# Substitutions in a minibinder directed at a bacterial DUF3108 protein

The starting design is a 94-residue minibinder modelled against a bacterial DUF3108 domain-containing protein.

Target sequence: MSKMKHKNIRGKLAYTSKKPDMMDQSRGHELFHITKHTDGQMTLRAHCEIEEPDPTVMRDVVLTLNENNHPMDCFIRLTVGDKFMGSGLFIFDLDENRNGTIECESYGPSIDRVSQKKETSGSFDAFGTHPIVGDGWNCRAIDISKGPGVYEMRAFMPSLDHRGATPPMISELTIGIEYHGLEEIKIQAGTFSCHHFSYIDDVGFNEGVKHPPYDIWVTEEDYVCVKAEVTGYMMTYYELESIEFD

Starting design: RRRLVARAREQLERLAAGDLPAGSTRPSAPLTSPTIERILAQAARFEDEPYDSIMVFGDRDSYFLLFVSEEDNLFRALRLSEEGEVLKEAVIRF

Predicted complex (target, then binder):
């Protein structure tokens, strides 16, 4: 009888432009590493390099979920234009309904050191992290057994901007998520049976500019992003370039 | 288009009432109406700038005004005293 052991999923997503003057040119990439622990916890690690637009954003994220998909903590470190932009540690103290408090300890040259504490004031559905692989994980909050349709997602985000390129801060938004059902996706890395979701932001981060429409395709069991696309001012597609399972 | 000052006022009034909706730990000194107006005067400096969002919070002995422009990729941070006076201002392009 085999001993129970953690399982890892490692991969790379390519960021590619859809802008007319940069069509199909690289905009960067992200490397991800998901660990499924034997006690049911999961750890997501992502290293993102967003090379367009200038300046380059490098973002590192570590997110831990408990066995019920509740966030436990998250650490984020950012450099922008090869200079330190900020780091943040998020700590969650939540009951079984994902209701409680979120704390953020953040540091950077523009803000020095700040501490935020926010009560969730009711349950929430997802903690976004900005890496594309994390956007895929957020979709775990949708009860797909109800079938295709439009759902509401109440989320917290770790930054004030759409790219996650400013010092880490607690942000809150409610967005629409449309589930489209299963779809077979064929790409160079393989053929995958995927759930298809659309993110629809009618409000904007902190009542600012709305995030452009965004589609994402994730694997059935692990919600690994296979491809995604965003329109509007971002005009990008994302595609899984490689994936390795333990 | 919502004005930045109006959004900052909403956040400051919640802080003054002891409601911490933006994840703030309020400075120990009371947040008085004259202090609110001084902080809002700092937000007003940027009303005609391209910033599209503002976050206001308190931490220990300071208040912060944080501005983001998605269009111009700008982040501005002001750290203010408990009385609403500017202690530090930084602008970063992202």
């Amino acid at each position: 009888m085999s001993k129970m052991k953690h399982k890892n999923i490692r991969g790379k997503l390519a960021y590619t432009s859809k802008k007319p003057d940069m069509m199909d040119q690289s905009r960067g990439h992200e490397l991800f590493h998901i660990t499924k622990h034997t006690d049911g916890q999961m750890t997501l690690r992502a290293h993102c390099e967003i090379e367009e637009p200038d300046p380059t954003v490098m973002r590192d994220v570590v997110l831990t979920l408990n066995e019920n998909n509740h966030p436990m903590d998250c650490f984020i470190r950012l450099t922008v234009g090869d200079k330190f932009m900020g780091s943040g540690l998020f700590i969650f103290d939540l009951d079984e309904n994902r209701n409680g408090t979120i704390e953020c300890e953040s540091y950077g040259p523009s803000i020095d050191r700040v501490s935020q504490k926010k009560e969730t004031s009711g349950s929430f559905d997802a903690f976004g992290t900005h890496p594309i692989v994390g956007d895929g994980w957020n979709c775990r909050a949708i009860d797909i057994s109800k079938g295709p349709g439009v759902y509401e997602m109440r989320a917290f985000m770790p930054s004030l901007d759409h790219r996650g390129a400013t010092p880490p801060m607690i942000s809150e938004l409610t967005i629409g998520i449309e589930y489209h059902g299963l779809e077979e996706i064929k790409i160079q890395a393989g053929t995958f049976s995927c759930h298809h979701f659309s993110y629809i932001d009618d409000v904007g981060f902190n009542e600012g500019v709305k995030h452009p429409p965004y589609d994402i395709w994730v694997t059935e069991e692990d919600y690994v992003c296979v491809k995604a696309e965003v329109t509007g001012y971002m005009m990008t597609y994302y595609e899984l370039e490689s994936i390795e399972f333990d | 288009r919502r004005r930045l000052v109006a959004r900052a006022r909403e956040q400051l009034e919640r802080l003054a009432a002891g409601d911490l909706p933006a994840g703030s730990t309020r400075p120990s000194a009371p947040l008085t109406s004259p202090t609110i107006e001084r902080i809002l005067a700092q937000a007003a400096r940027f009303e005609d700038e391209p910033y599209d969002s503002i976050m206001v919070f308190g931490d220990r002995d300071s208040y912060f005004l944080l501005f983001v422009s998605e269009e111009d990729n700008l982040f501005r941070a002001l750290r203010l005293s408990e009385e609403g006076e500017v202690l530090k201002e930084a602008v970063i392009r992202f």

The binder presents four strands to the target. Its Phe57, Leu66 and Phe75 meet a largely hydrophobic surface that includes target Ile111, Val114, Leu160 and Met169. Its Arg79 and Lys88 form salt bridges with target Asp112, while its first helix reaches target Glu207.

All structures and binding outcomes here are computed predictions rather than measurements. Each trial modifies the best design so far, termed the baseline.

## Pro21Ala and Leu66Glu

With Pro21Ala and Leu66Glu, predicted binding falls sharply, and the baseline stands. The binder's Pro21 only grazes target Lys118, whereas its second-strand Leu66 rests on target Leu160 and Met169. The variant has no reliable pose, plausibly because a carboxylate is costly to bury against those hydrophobic side chains.

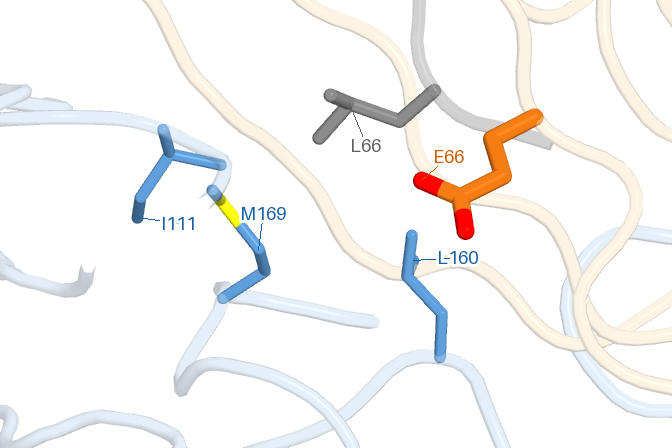
Leu66Glu, overlaid on the earlier pose near target Ile111, Leu160 and Met169, with the old side chain gray, the new one orange and target residues blue. The close-ups each come from a single predicted structure, whose polar contacts are dashed; only those that persist from model to model count as bonds in the text.

## Val68Ile and Ala77Pro

The binder bearing Val68Ile and Ala77Pro is predicted to bind far less well than the baseline. Ile68 keeps valine's contact with target Leu160 but not target Asp161, and the binder's Met55 and Leu66 lose Leu160. Pro77 sits more firmly than alanine on target Ser110 and Ile111, but lacks a backbone NH and may distort the third strand.

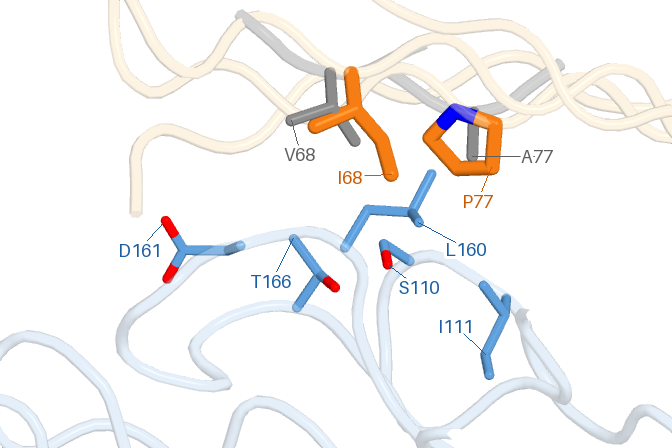
Val68Ile and Ala77Pro beside target Ser110, Ile111, Leu160, Asp161 and Thr166.

## Ala22Ser and Ile92Phe

Relative to the baseline, Ala22Ser with Ile92Phe improves predicted binding, and both are carried forward. On the fourth strand, Phe92 retains isoleucine's contacts with target Met85 and Ser110 and adds target Val80 and Pro167, suggesting that the ring fills a hydrophobic patch more completely. Loop position 22, previously without a stable partner, now hydrogen-bonds through its backbone to target Gln116. Either change could contribute.

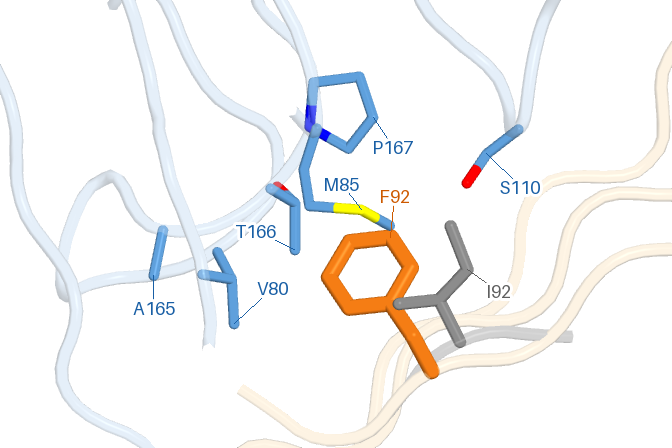
Ile92Phe among target Val80, Met85, Ser110 and Pro167.

## Phe57Met and Arg79Lys

For Phe57Met and Arg79Lys, the prediction is essentially flat, so neither is retained. Met57, on the first strand, covers target Val114, Gln116 and Met169 as phenylalanine does, and Lys79 preserves the salt bridge to target Asp112. Hydrophobicity at the former site and positive charge at the latter appear to matter more than exact shape.

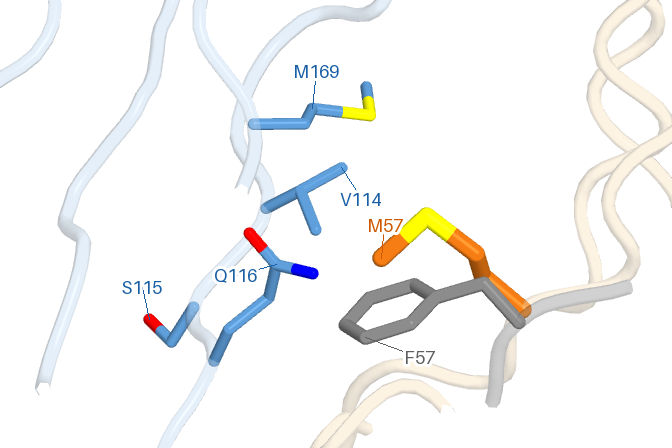
Phe57Met beside target Val114, Gln116 and Met169.

## Arg7Ile and Ala77Ser

A binder carrying Arg7Ile and Ala77Ser is expected to hold the target much more weakly than the baseline. Isoleucine gives up the helical arginine's packing and hydrogen bond with target Glu207. Ser77 gains a hydrogen bond to the backbone of target Ser110, but the binder's Met55 and Leu66 again leave target Leu160. Both replacements of Ala77 accompany this loss, hinting that extra bulk there shifts the sheet.

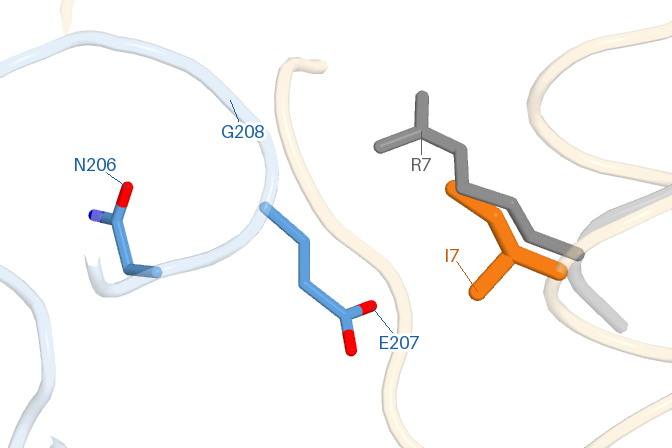
Arg7Ile near target Asn206, Glu207 and Gly208.

## Arg2Gln and Ile54Leu

Under Arg2Gln and Ile54Leu, predicted binding remains about the same, and the baseline is kept. Neither position engages the target steadily before or after substitution, which probably explains the tolerance. The starting salt bridge between binder Arg2 and target Glu207 is already absent from the baseline.

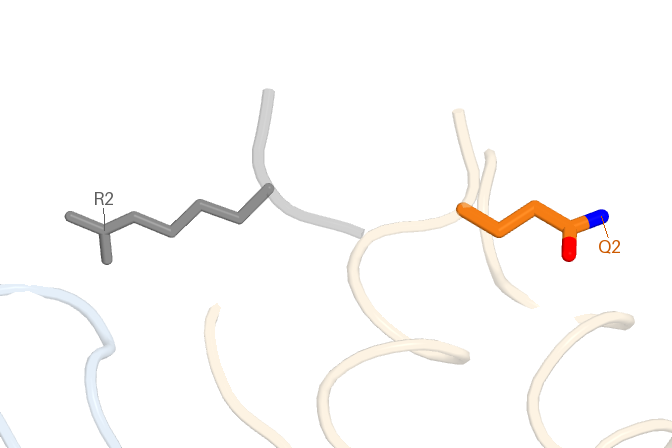
Arg2Gln, with the old binder overlaid on the new pose and no target residue near enough to draw.

## Val68Tyr and Glu70His

Val68Tyr with Glu70His sends predicted binding steeply down. Tyr68 adds a hydrogen bond to target Asp161 and packing on target Thr166. His70, however, lacks the loop glutamate's hydrogen bonds to target Tyr233 and the backbone of target His162, and binder Met55 loses target Leu160. The new rings may displace more than they contribute.

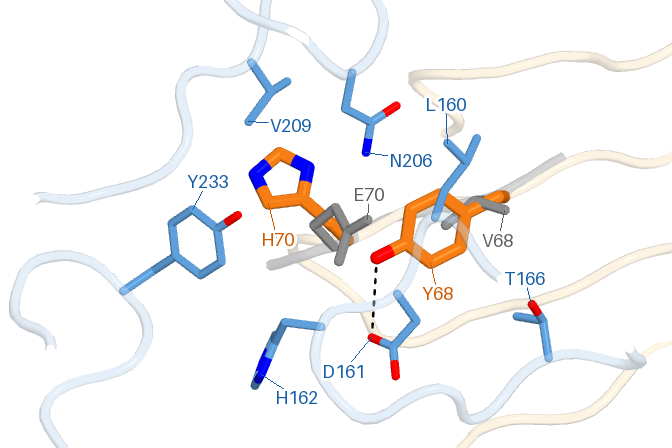
Glu70His and Val68Tyr among target Leu160, Asp161, His162, Thr166 and Tyr233.

## Glu70Trp and Asn73His

The variant with Glu70Trp and Asn73His is predicted to bind much less well than the baseline. Trp70 spreads over target Leu160, Asp161, Thr166 and Glu207 and hydrogen-bonds to target Asn206, but abandons target His162 and Tyr233. Position 73 remains marginal to the interface. Broad packing seems a poor replacement for the glutamate's specific polar contacts.

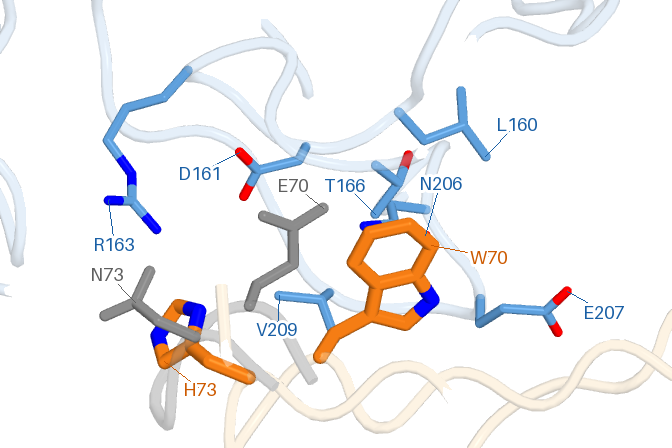
Glu70Trp and Asn73His near target Leu160, Asp161, Arg163, Asn206 and Glu207.

## Ile54Val and Glu70Gln

Compared with the baseline, Ile54Val and Glu70Gln leave predicted binding about level and are not adopted. Position 54 still has no steady contact. Gln70 removes the like-charge approach to target Asp161 and hydrogen-bonds to the backbone of target Leu160 and His162, but loses target Tyr233. These effects may offset one another, and unlike histidine or tryptophan, glutamine preserves both the side chain's shape and the His162 bond.

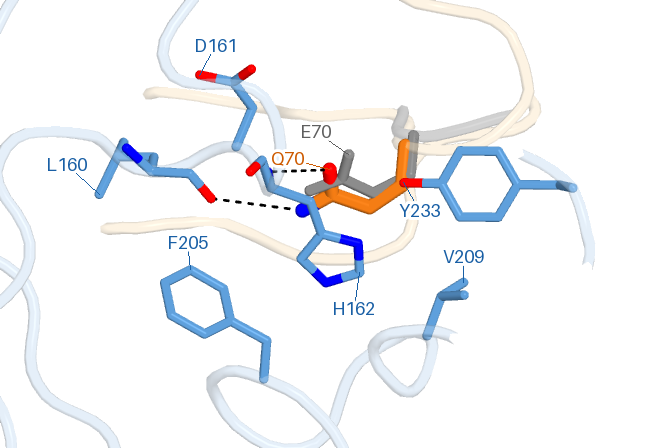
Glu70Gln beside target Leu160, Asp161, His162, Val209 and Tyr233.

## Glu70Pro and Phe75Leu

For Glu70Pro and Phe75Leu, the model indicates a large fall in binding. No dependable pose emerges, so the explanation rests on the old contacts. Proline cannot reproduce the glutamate's hydrogen bonds, and leucine offers less surface than the third-strand phenylalanine to target Thr166 and Pro167.

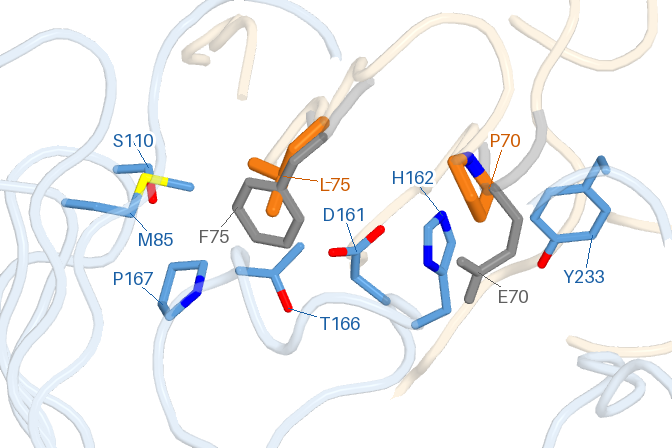
Glu70Pro and Phe75Leu near target Asp161, His162, Thr166, Pro167 and Tyr233.

## Arg60Tyr and Asn73Ile

The design bearing Arg60Tyr and Asn73Ile is expected to bind far more weakly than the baseline. It cannot be placed with confidence. In the baseline, the binder's Arg60 hydrogen-bonds from a loop to target Ser115 and the backbone of target Arg113, which a rigid tyrosine may be unable to match. Binder Asn73 only brushes target Pro53 and Arg163, so its contacts explain little.

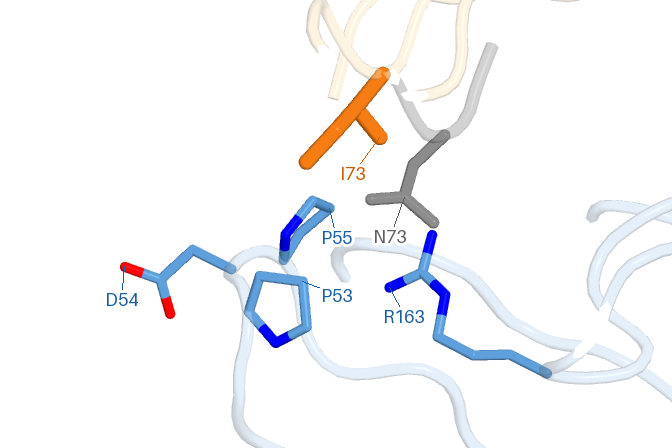
Asn73Ile near target Pro53, Asp54, Pro55 and Arg163.

## Asp59His and Val68Asp

With Asp59His and Val68Asp, predicted binding deteriorates markedly. The pose is again uncertain. Histidine replaces a first-strand aspartate that hydrogen-bonds to the backbone of target Ser115. Asp68 would place negative charge against target Leu160 and Asp161, probably incurring both desolvation and repulsion.

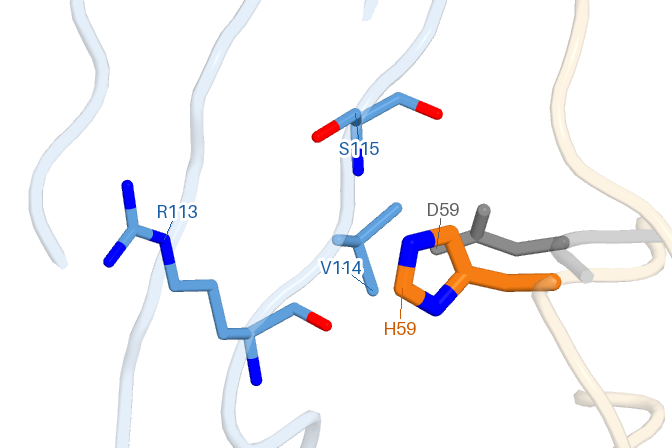
Asp59His beside target Arg113, Val114 and Ser115.

## Val68Asn and Phe92Thr

Val68Asn and Phe92Thr bring a large predicted drop in binding. Thr92 retains only target Met85 from the patch that phenylalanine covers, and Asn68 keeps target Leu160 but loses target Asp161. A new hydrogen bond between binder Asn73 and target Arg163 apparently cannot compensate for the reduced hydrophobic packing.

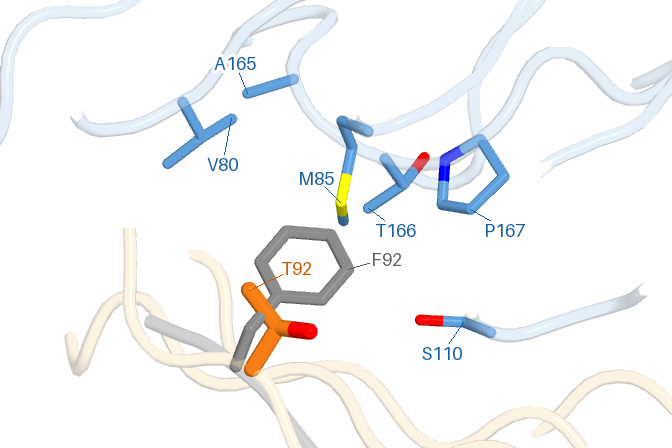
Phe92Thr among target Val80, Met85, Ser110 and Pro167.

## Arg79Tyr and Ala90Leu

The binder with Arg79Tyr and Ala90Leu is predicted to bind far worse than the baseline. No convincing pose results. Tyrosine, unlike lysine, cannot maintain the salt bridge to target Asp112, and leucine may be too large where the fourth-strand alanine lies against target Ser110.

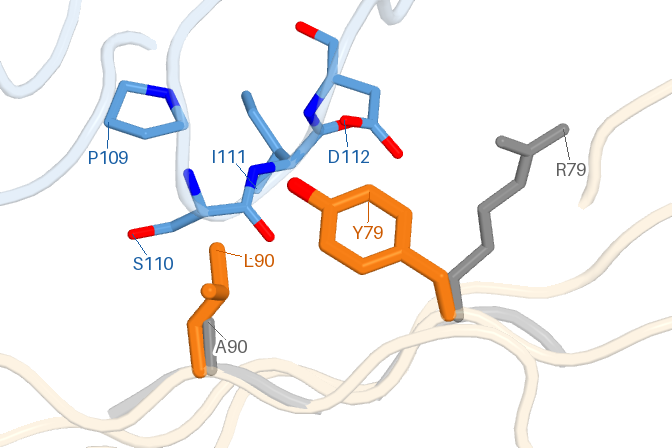
Arg79Tyr and Ala90Leu, overlaid on the earlier pose near target Pro109, Ser110, Ile111 and Asp112.

## Asn73Gly and Lys88Leu

Relative to the baseline, Asn73Gly with Lys88Leu greatly weakens predicted binding. The complex has no well-defined pose. Leucine removes the ammonium group with which binder Lys88 pairs with target Asp112 and can hydrogen-bond to the backbone of target Pro109. Every variant replacing Asn73 also fares poorly, so a structural role for it is possible, though never isolated.

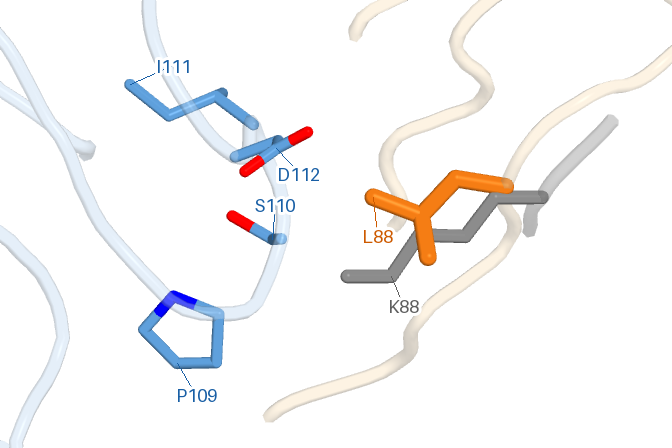
Lys88Leu beside target Pro109, Ser110, Ile111 and Asp112.

## Ser22Glu and Phe57Leu

For Ser22Glu and Phe57Leu, predicted binding rises, and both enter the baseline. The backbone hydrogen bond of position 22 moves from target Gln116 to Lys117, and binder Pro21 now packs on target Lys117, Lys118 and Glu119, although binder Gly23 loses its backbone bond to Lys117. Leu57 keeps target Gln116 and Met169 while releasing target Val114. The reseated loop may account for the gain. Glutamate could suit the nearby lysines, but no salt bridge appears, and neither substitution is tested alone.

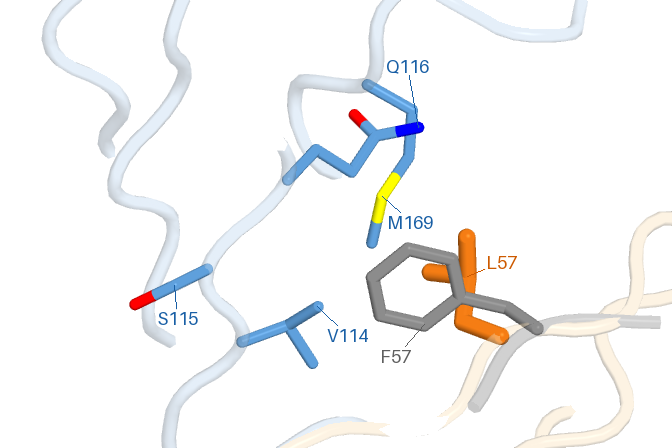
Phe57Leu beside target Val114, Gln116 and Met169.

## The resulting design

The best design differs from the start by Ala22Glu, Phe57Leu and Ile92Phe. It is predicted to bind better than the start, with a confidently modelled interface.

Final design: RRRLVARAREQLERLAAGDLPEGSTRPSAPLTSPTIERILAQAARFEDEPYDSIMVLGDRDSYFLLFVSEEDNLFRALRLSEEGEVLKEAVFRF

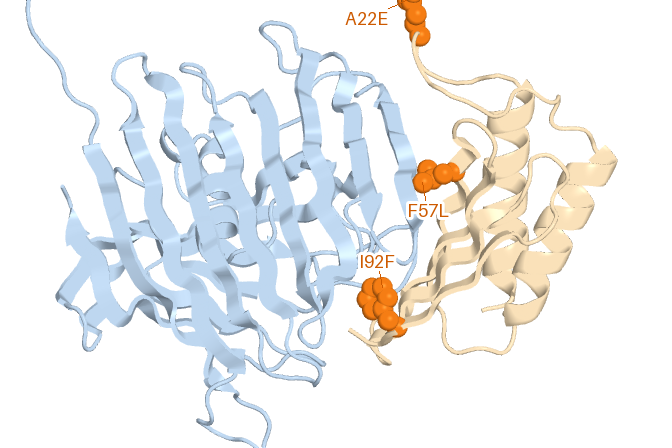
The final complex, with the target pale blue, the binder pale orange and side chains differing from the start as orange spheres.

## What the target asks of a binder

Because substitutions come in pairs, preferences at single positions remain inferences. The predictions favor a hydrophobic sheet face, with binder Met55, Leu66 and Val68 on target Leu160, Phe75 on target Thr166 and Pro167, and a large aromatic at 92 reaching target Val80 and Met85. Binder position 57 accepts phenylalanine, methionine or leucine against target Met169.

Around this face, they favor positive charges at binder positions 79 and 88 for target Asp112, glutamate or glutamine at 70 for the backbone of target His162, and Asp59 and Arg60 beside target Ser115. The binder loop at 21 and 22 does best lying along target Lys117 to Glu119, while positions 2 and 54 appear permissive.

The predictions argue against charge at binder positions 66 and 68, rings at 70, a small polar residue at 92, and enlarging Val68, Ala77 or Ala90. Replacing Arg7 or Asn73 also warrants caution. New contacts repeatedly fail to improve predicted binding when established ones at target Leu160 or His162 are lost.